Designing a minibinder for a MaoC family dehydratase domain

An exposed strand edge offers backbone hydrogen bonds, but a partner must also suit the oily, polar and charged side chains around it. That is the problem posed by this site on the MaoC family dehydratase N-terminal domain-containing protein from Calidifontibacillus erzurumensis, approached here with a 64-residue minibinder.

Target sequence: MHYSSFIGKKTETVSIIIPRNIVREYAETVGLSLDIYTDVEKAREAGYPDLVLPATYPVLFWRYVKIPWLDLNLPLIHGKQSFSYNEPLVANQTYDCFIQLTDVSEKEKGNFLLQFLTHRLVITKNGDEAATATSVLILKNEKK

Starting binder: MSKKTVDLAGVPFPFIAESEENPLPYEEFIKKLAKLELVVDENGNVYPKKGAIPGWTFRGKRIK

This is the structural model for those sequences.
Amino acid sequence: MHYSSFIGKKTETVSIIIPRNIVREYAETVGLSLDIYTDVEKAREAGYPDLVLPATYPVLFWRYVKIPWLDLNLPLIHGKQSFSYNEPLVANQTYDCFIQLTDVSEKEKGNFLLQFLTHRLVITKNGDEAATATSVLILKNEKK
Amino acid sequence: MSKKTVDLAGVPFPFIAESEENPLPYEEFIKKLAKLELVVDENGNVYPKKGAIPGWTFRGKRIK
Repeated sequence: MHYSSFIGKKTETVSIIIPRNIVREYAETVGLSLDIYTDVEKAREAGYPDLVLPATYPVLFWRYVKIPWLDLNLPLIHGKQSFSYNEPLVANQTYDCFIQLTDVSEKEKGNFLLQFLTHRLVITKNGDEAATATSVLILKNEKK
Repeated sequence: MSKKTVDLAGVPFPFIAESEENPLPYEEFIKKLAKLELVVDENGNVYPKKGAIPGWTFRGKRIK
């Protein structure tokens, strides 16, 4: 696949709400320690309007977005992750989300061609960027 | 960004954080990521609080 022809392409935007109970259950299941994920009164005392999504949570927003240029069933390798926050993500708030392919590079390694696909997941609220999660994904293909 | 300090326990926003390069199968990455908590210290450095995974970590900084 010639992913470089899709650089700059954005998915359709989806509206996402994460219910409070989903944030709480997630935090409890994976063993996160901060009260702002599970106790609404503690979250509000800390200055948040509701339970706070854990800082790494935005990567899971990929599940809500259809990506026309990438088959997620491929044997993807995750290479690098970054997060940028302007404001916390909060339960029961409506966010808009899309994913953009921002870069493609290739490297040869032995009999393999490695394709590095940089995707930026962008989360907005009321037209303003709230957070981003940028993932470098790697596809490894045998050369022919 | 608001410079007025409301004492927001635990996580002063805004911030940026990046992982090191550490290639993993995607499903393994997701499992490890789910167990990490990112926190910001009093100096504005971002790091994992719990569940640091050998060979995989984040570094970052509070923005302003």

All structures and outcomes here are computed predictions, untested by experiment. Each trial mutates the current lead, which is initially the starting binder, and mutations carry forward only when a variant becomes the lead.

What do V6T, P14E and K35E do to the starting binder? The modelled interaction gets much stronger, and this variant becomes the current lead. None of the new side chains makes substantial contact, but the binder's first strand changes register: F13 takes over the backbone hydrogen bond to target Y85, while F15 moves to target F83. Removing proline, which lacks a backbone NH, may let the strand pair better, though P14E is not tested alone.

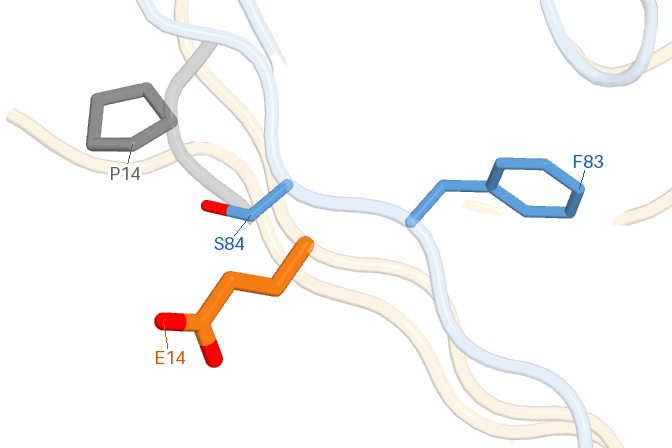
P14E near target F83 and S84, with the old binder laid onto the new pose; the old side chain is gray, the new one orange and target residues blue. The close-ups each come from a single predicted structure, whose polar contacts are dashed; the text goes by what most predictions agree on, which may be fewer bonds.

How does the lead respond to S19G, A34L and E37M? It is predicted to bind far worse, and no reliable pose emerges. In the lead, E37 on the second strand hydrogen-bonds to target S33 and the backbone of S33 and L34. Methionine is a poor substitute for that chemistry, although a looser loop at 19 or crowding against target V30 at 34 could also contribute.

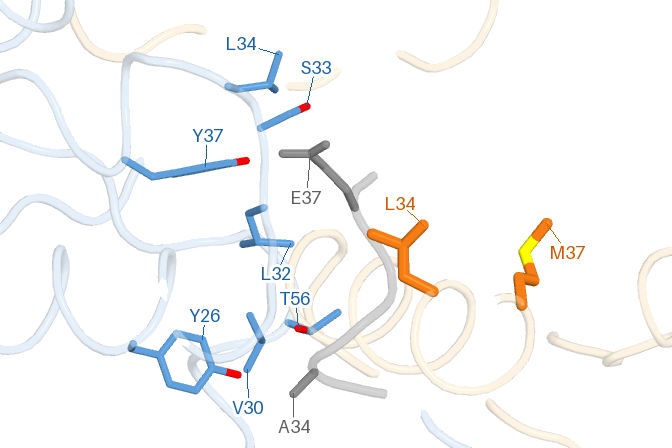
E37M and A34L laid onto the earlier pose, near target V30, L32, S33 and L34.

What follows from D7F, A9I and W56S? A large predicted loss. Binder loop position 7 leaves target I36, and position 9 merely grazes target Y48 after resting against Y48 and V52. On the fourth strand, serine gives up tryptophan's coverage of target H78, G79 and K80, suggesting that this stretch suits a broad ring.

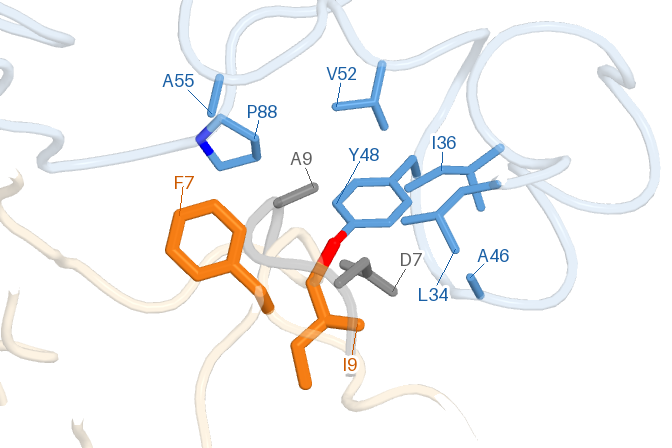
A9I and D7F near target I36, Y48 and V52.

How do A9V, F29M and E37N affect binding? They are expected to reduce affinity sharply. Valine adds contact with target I36, but methionine in the binder's helix loses target Q81. Neutral N37 retains only packing against target L32, so the vanished hydrogen bonds are a plausible cause.

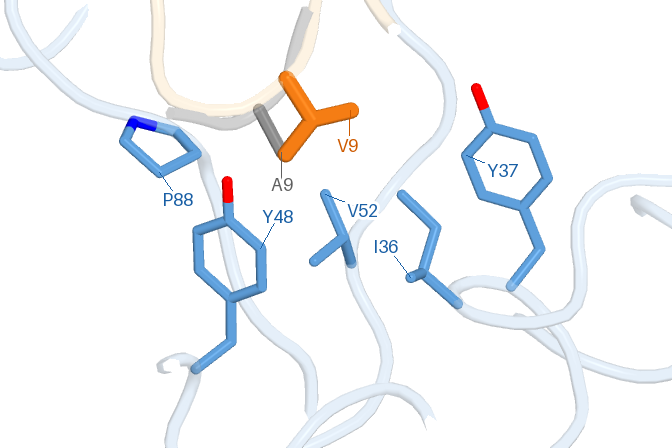
A9V beside target I36, Y48 and V52.

What happens with I16P, Y26F, L33H and L36M? The modelled interaction gets much weaker, and the binder cannot be placed confidently. Proline may disrupt the pairing strand, while histidine puts a polar ring where binder L33 nestles against target T56, V59 and F83. The four effects cannot be separated.

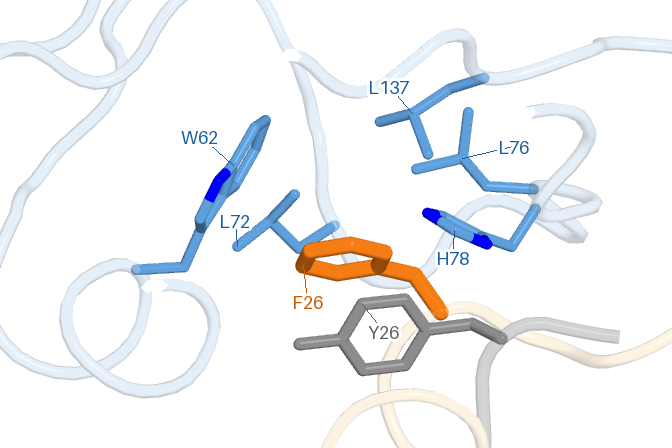
Binder Y26F near target W62, L76, H78 and L137.

Where do F13K, P23G and E37S take the design? To a large predicted loss, with a shifted pose. K13 keeps its backbone bond to target Y85 but loses the ring packing, and G23 gives up loop packing against target I77 and I138. S37 bonds to the backbone of target V30 in place of glutamate's network.

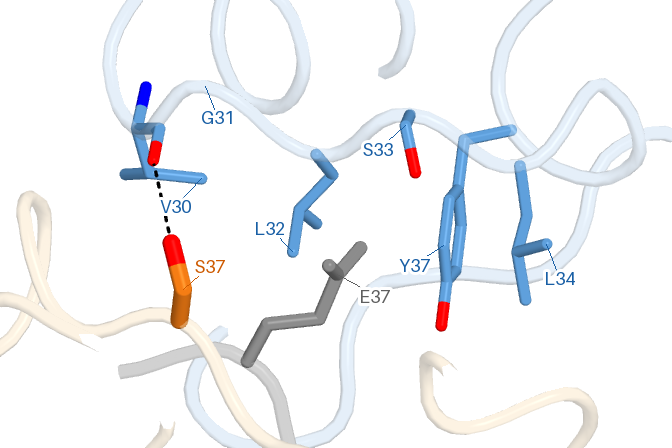
E37S beside target V30, L32, S33 and L34.

What is the effect of A9V, L38E and K49A? The variant is predicted to bind much worse and has no dependable pose. Binder L38 lies against target A55, so glutamate there may carry the cost of burying a charge. Alanine also cannot reproduce the hydrogen bond from K49, on the third strand, to target S33.

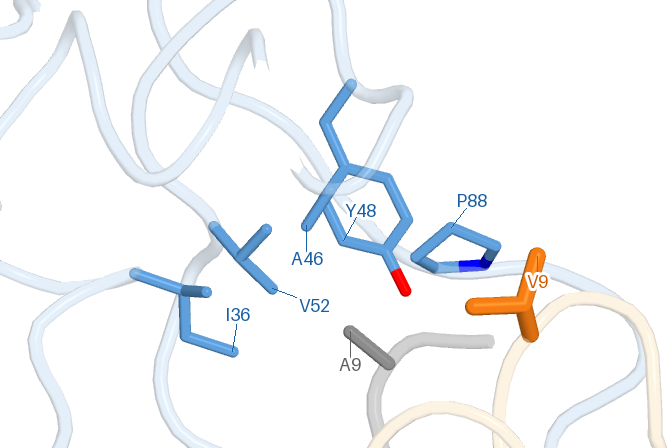
A9V laid onto the earlier pose, near target I36, Y48 and V52.

How does the lead fare with D7G, P12I, P23F and A34S? There is a predicted gain, and all four mutations enter the current lead. F23 keeps target I77 and I138 while reaching G79 and F116, a largely nonpolar patch suited to a ring. I12 settles against target S84, and S34 adds target Y26. The strand realigns, with G10 bonding to target Y85 and L8 packing against target A55 and Y85, as A9 leaves target Y48 and V52. No single mutation can claim the credit.

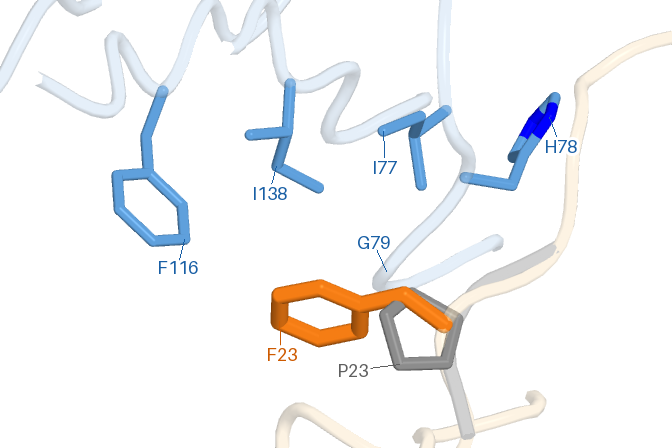
P23F among target I77, G79, F116 and I138.

What comes of K4Q, F15V, L33F and K49L? Predicted binding is about the same, so the lead stays. V15 preserves the backbone bond to target Q81, and F33 keeps leucine's partners while adding Q81. Position 4 remains off the interface. L49 loses the bond to target S33, which therefore seems dispensable.

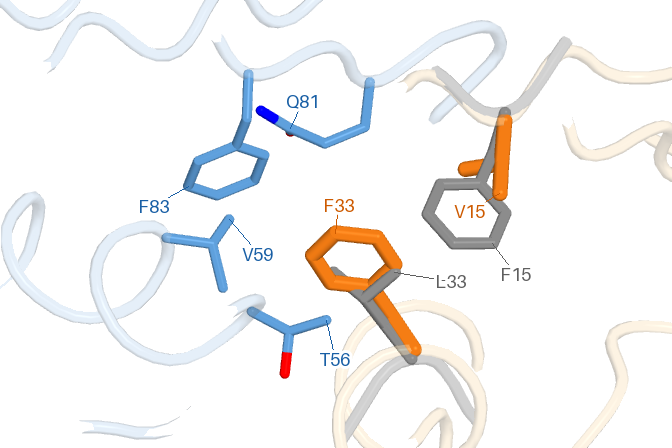
L33F and F15V near target T56, V59, Q81 and F83.

What about I16V, F23Y, E35Y and E37D? Expected affinity hardly moves, and none is kept. V16 and Y23 retain their predecessors' partners, and Y35 meets target V30. The shorter D37 loses the bond to target L34 but still binds the side chain and backbone of target S33, suggesting that either carboxylate can serve this loop.

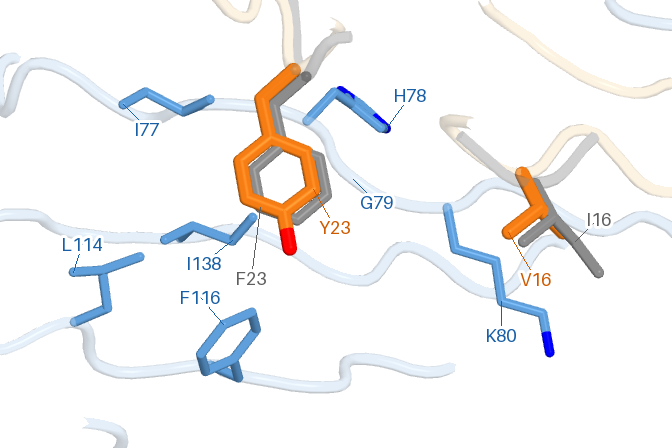
F23Y and I16V near target I77, K80, F116 and I138.

How do L8N, I12T and I16T change things? The modelled interaction gets weaker. N8 loses packing against target A55 and Y85, and T16 only brushes target K80. T12 trades packing for a hydrogen bond with target S84, which apparently does not repay the lost nonpolar contact.

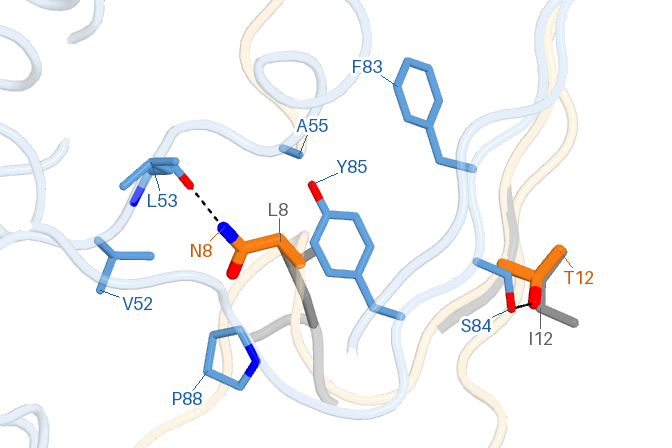
L8N and I12T near target A55, S84 and Y85.

What do L8V, I12V, F15Q and W56D bring? A steep predicted loss, with no trustworthy pose. Aspartate replaces the ring covering target H78 through K80, and the valines trim side chains resting on target A55, Y85 and S84. Lost packing is a reasonable inference, consistent with the trial containing W56S.

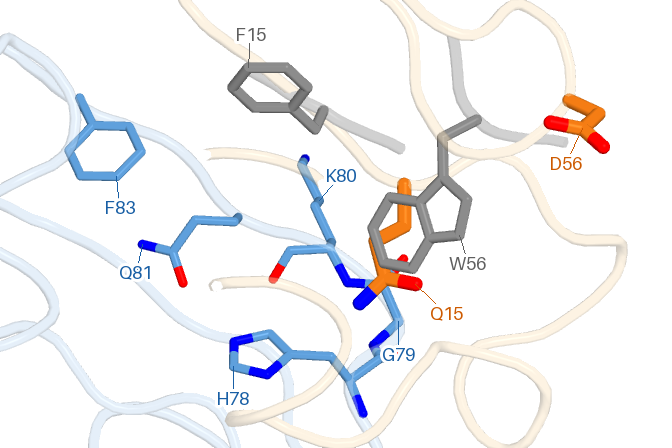
F15Q and W56D laid onto the earlier pose, near target H78, K80, Q81 and F83.

How does a variant with T6V, S34Q and K49A compare? It is predicted to bind about as well, and the lead is unchanged. V6 picks up target L34 and I36, while Q34 keeps target Y26 and V30. A49 loses its contact at no evident net cost, which points toward L38E in the earlier trial containing K49A.

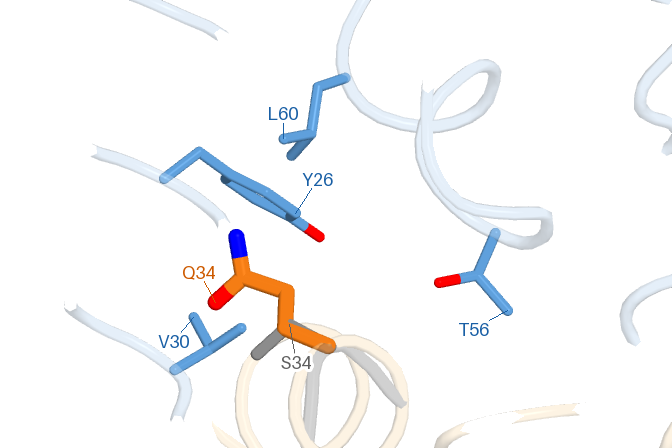
S34Q beside target Y26 and V30.

What results from E14S, E20L and K64H? Affinity is expected to fall greatly, and the pose becomes uncertain. In the lead, E14 forms a salt bridge with target K80, and loop residue E20 bridges to target K107 and K109, whereas K64 scarcely reaches the target. Removing both acids from these lysines is the likeliest explanation.

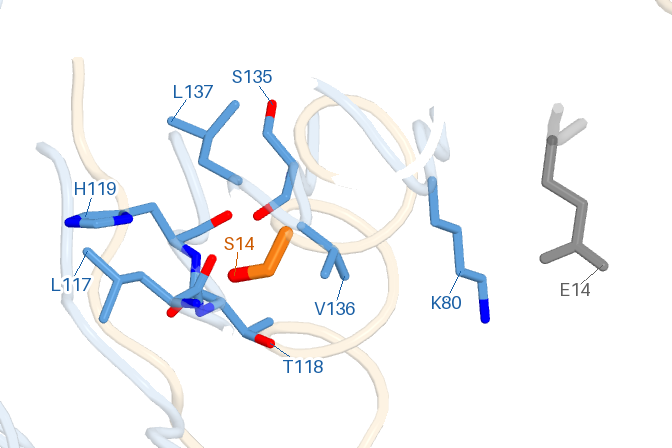
E14S laid onto the earlier pose, with target K80, H119 and L137.

How do L8N, E37P and K49M play out? The modelled interaction becomes far weaker. This time N8 retains its packing, and M49 leans on target L32. P37 loses all of glutamate's hydrogen bonds, and binder K50 lets go of target G31. Since other changes at 49 are tolerated, the missing carboxylate is the main suspect.

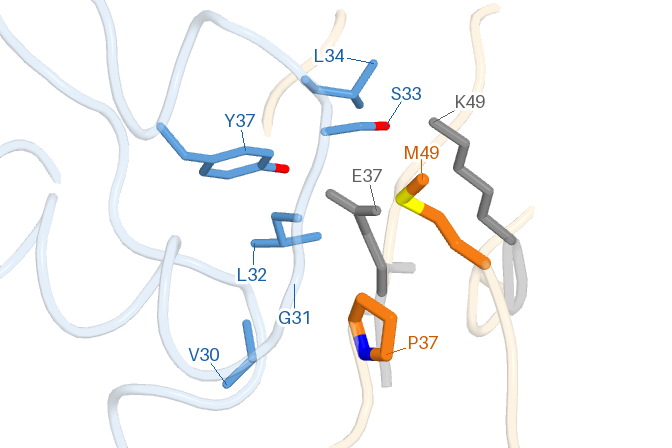
E37P and K49M near target G31, L32, S33 and L34.

What happens when I12V, F13W, E20R and L33F are combined? The design is predicted to bind far worse. R20 replaces two salt bridges with a positive charge close to target K107, presumably causing repulsion. W13 keeps its backbone bond but loses packing against target T56 and Y85. V12 and F33 preserve their existing contacts, making them less likely causes.

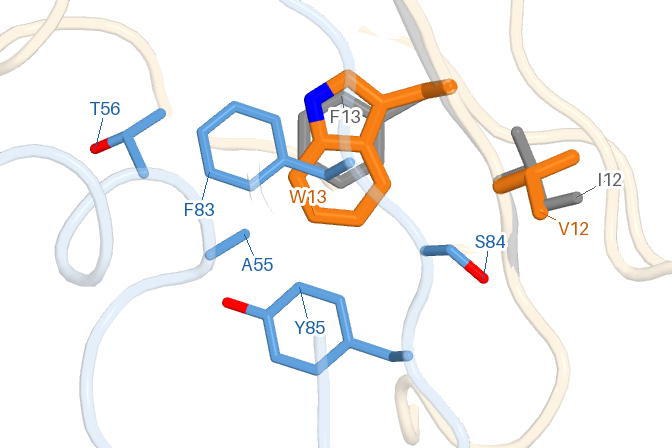
F13W and I12V near target A55, F83, S84 and Y85.

What is the outcome of T6E, I16Y and L24I? Predicted affinity stays roughly level, and the lead stands. E6 remains peripheral, and Y16 still lies against target K80. I24 keeps the hydrogen bond to target H78, which uses backbone atoms that leucine and isoleucine share.

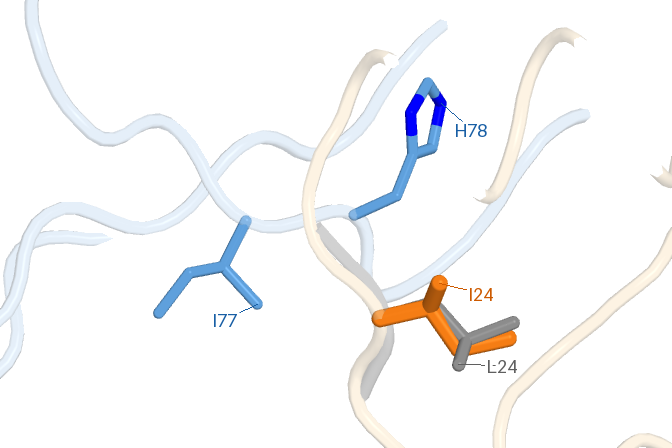
L24I beside target I77 and H78.

How does the design respond to A17K, L33S and S34T? They are expected to reduce affinity. K17 loses its backbone bond to target G79, S33 gives up packing against target T56, V59 and F83, and binder F23 loses most of its partners. New hydrogen bonds to target T56 and Y26, and extra packing by F15, apparently fail to compensate.

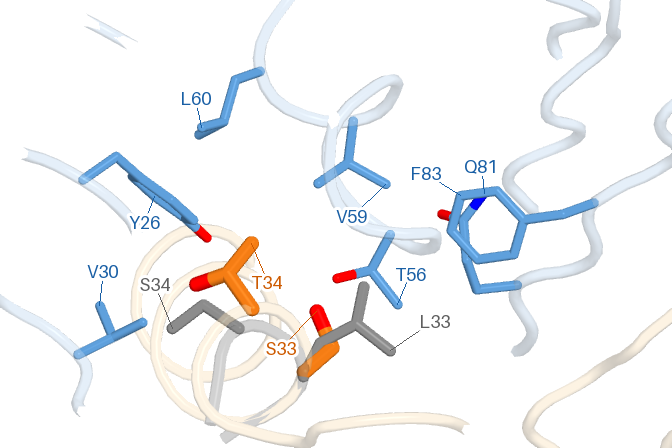
S34T and L33S near target Y26, T56, V59 and F83.

What do E14D, F15V, Y26F and L38F do? The modelled interaction is essentially unchanged, so they are not adopted. D14 keeps a hydrogen bond to target S82 without the K80 salt bridge, hinting that E20's bridges matter more. V15 and F26 preserve their contacts, so the tyrosine hydroxyl seems unnecessary. F38 stays nonpolar and moves from target A55 to T56.

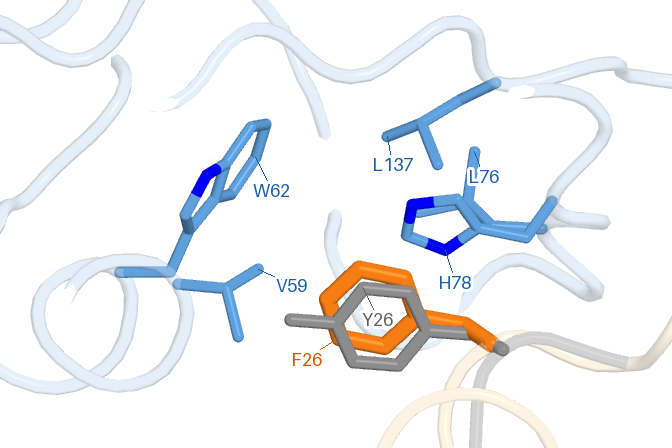
Binder Y26F beside target L76, H78 and L137.

The best design overall comes from the eighth trial. It carries V6T, D7G, P12I, P14E, P23F, A34S and K35E, has a confidently modelled interface, and is predicted to bind far better than the start.

Final binder: MSKKTTGLAGVIFEFIAESEENFLPYEEFIKKLSELELVVDENGNVYPKKGAIPGWTFRGKRIK

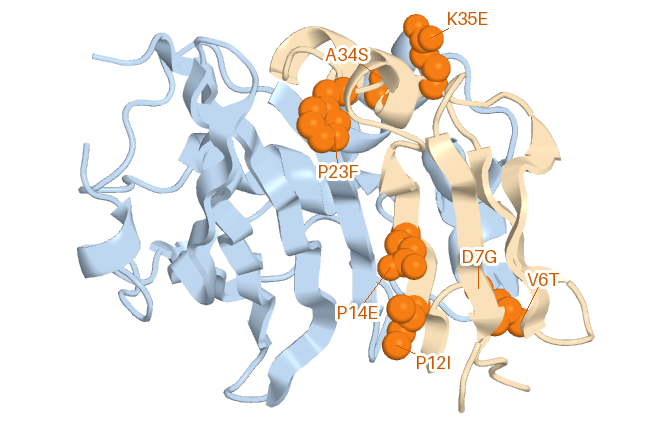
The final complex, with the target pale blue, the binder pale orange and side chains that differ from the start as orange spheres.

The predictions favor a binder whose proline-free strand, at positions 10 to 17, pairs with the target edge from G79 to Y85, with positions 24 and 26 extending the backbone bonds to target H78 and L76. Around that seam they favor nonpolar packing: leucine at 8, phenylalanine at 13, phenylalanine or tyrosine at 23 and 26, leucine or phenylalanine at 33 and 38, and tryptophan at 56. They also favor glutamate at 20, facing target K107 and K109, and glutamate or aspartate at 37, facing the target's S33 loop.

Because the mutations come in groups, these preferences are inferences. Binder positions 6, 15, 16, 34 and 49 accept some variety. The predictions argue against proline in the pairing strand, polar replacements at 8, 33 or 38, a small residue at 56, a positive charge at 20, and loss of the carboxylate at 37.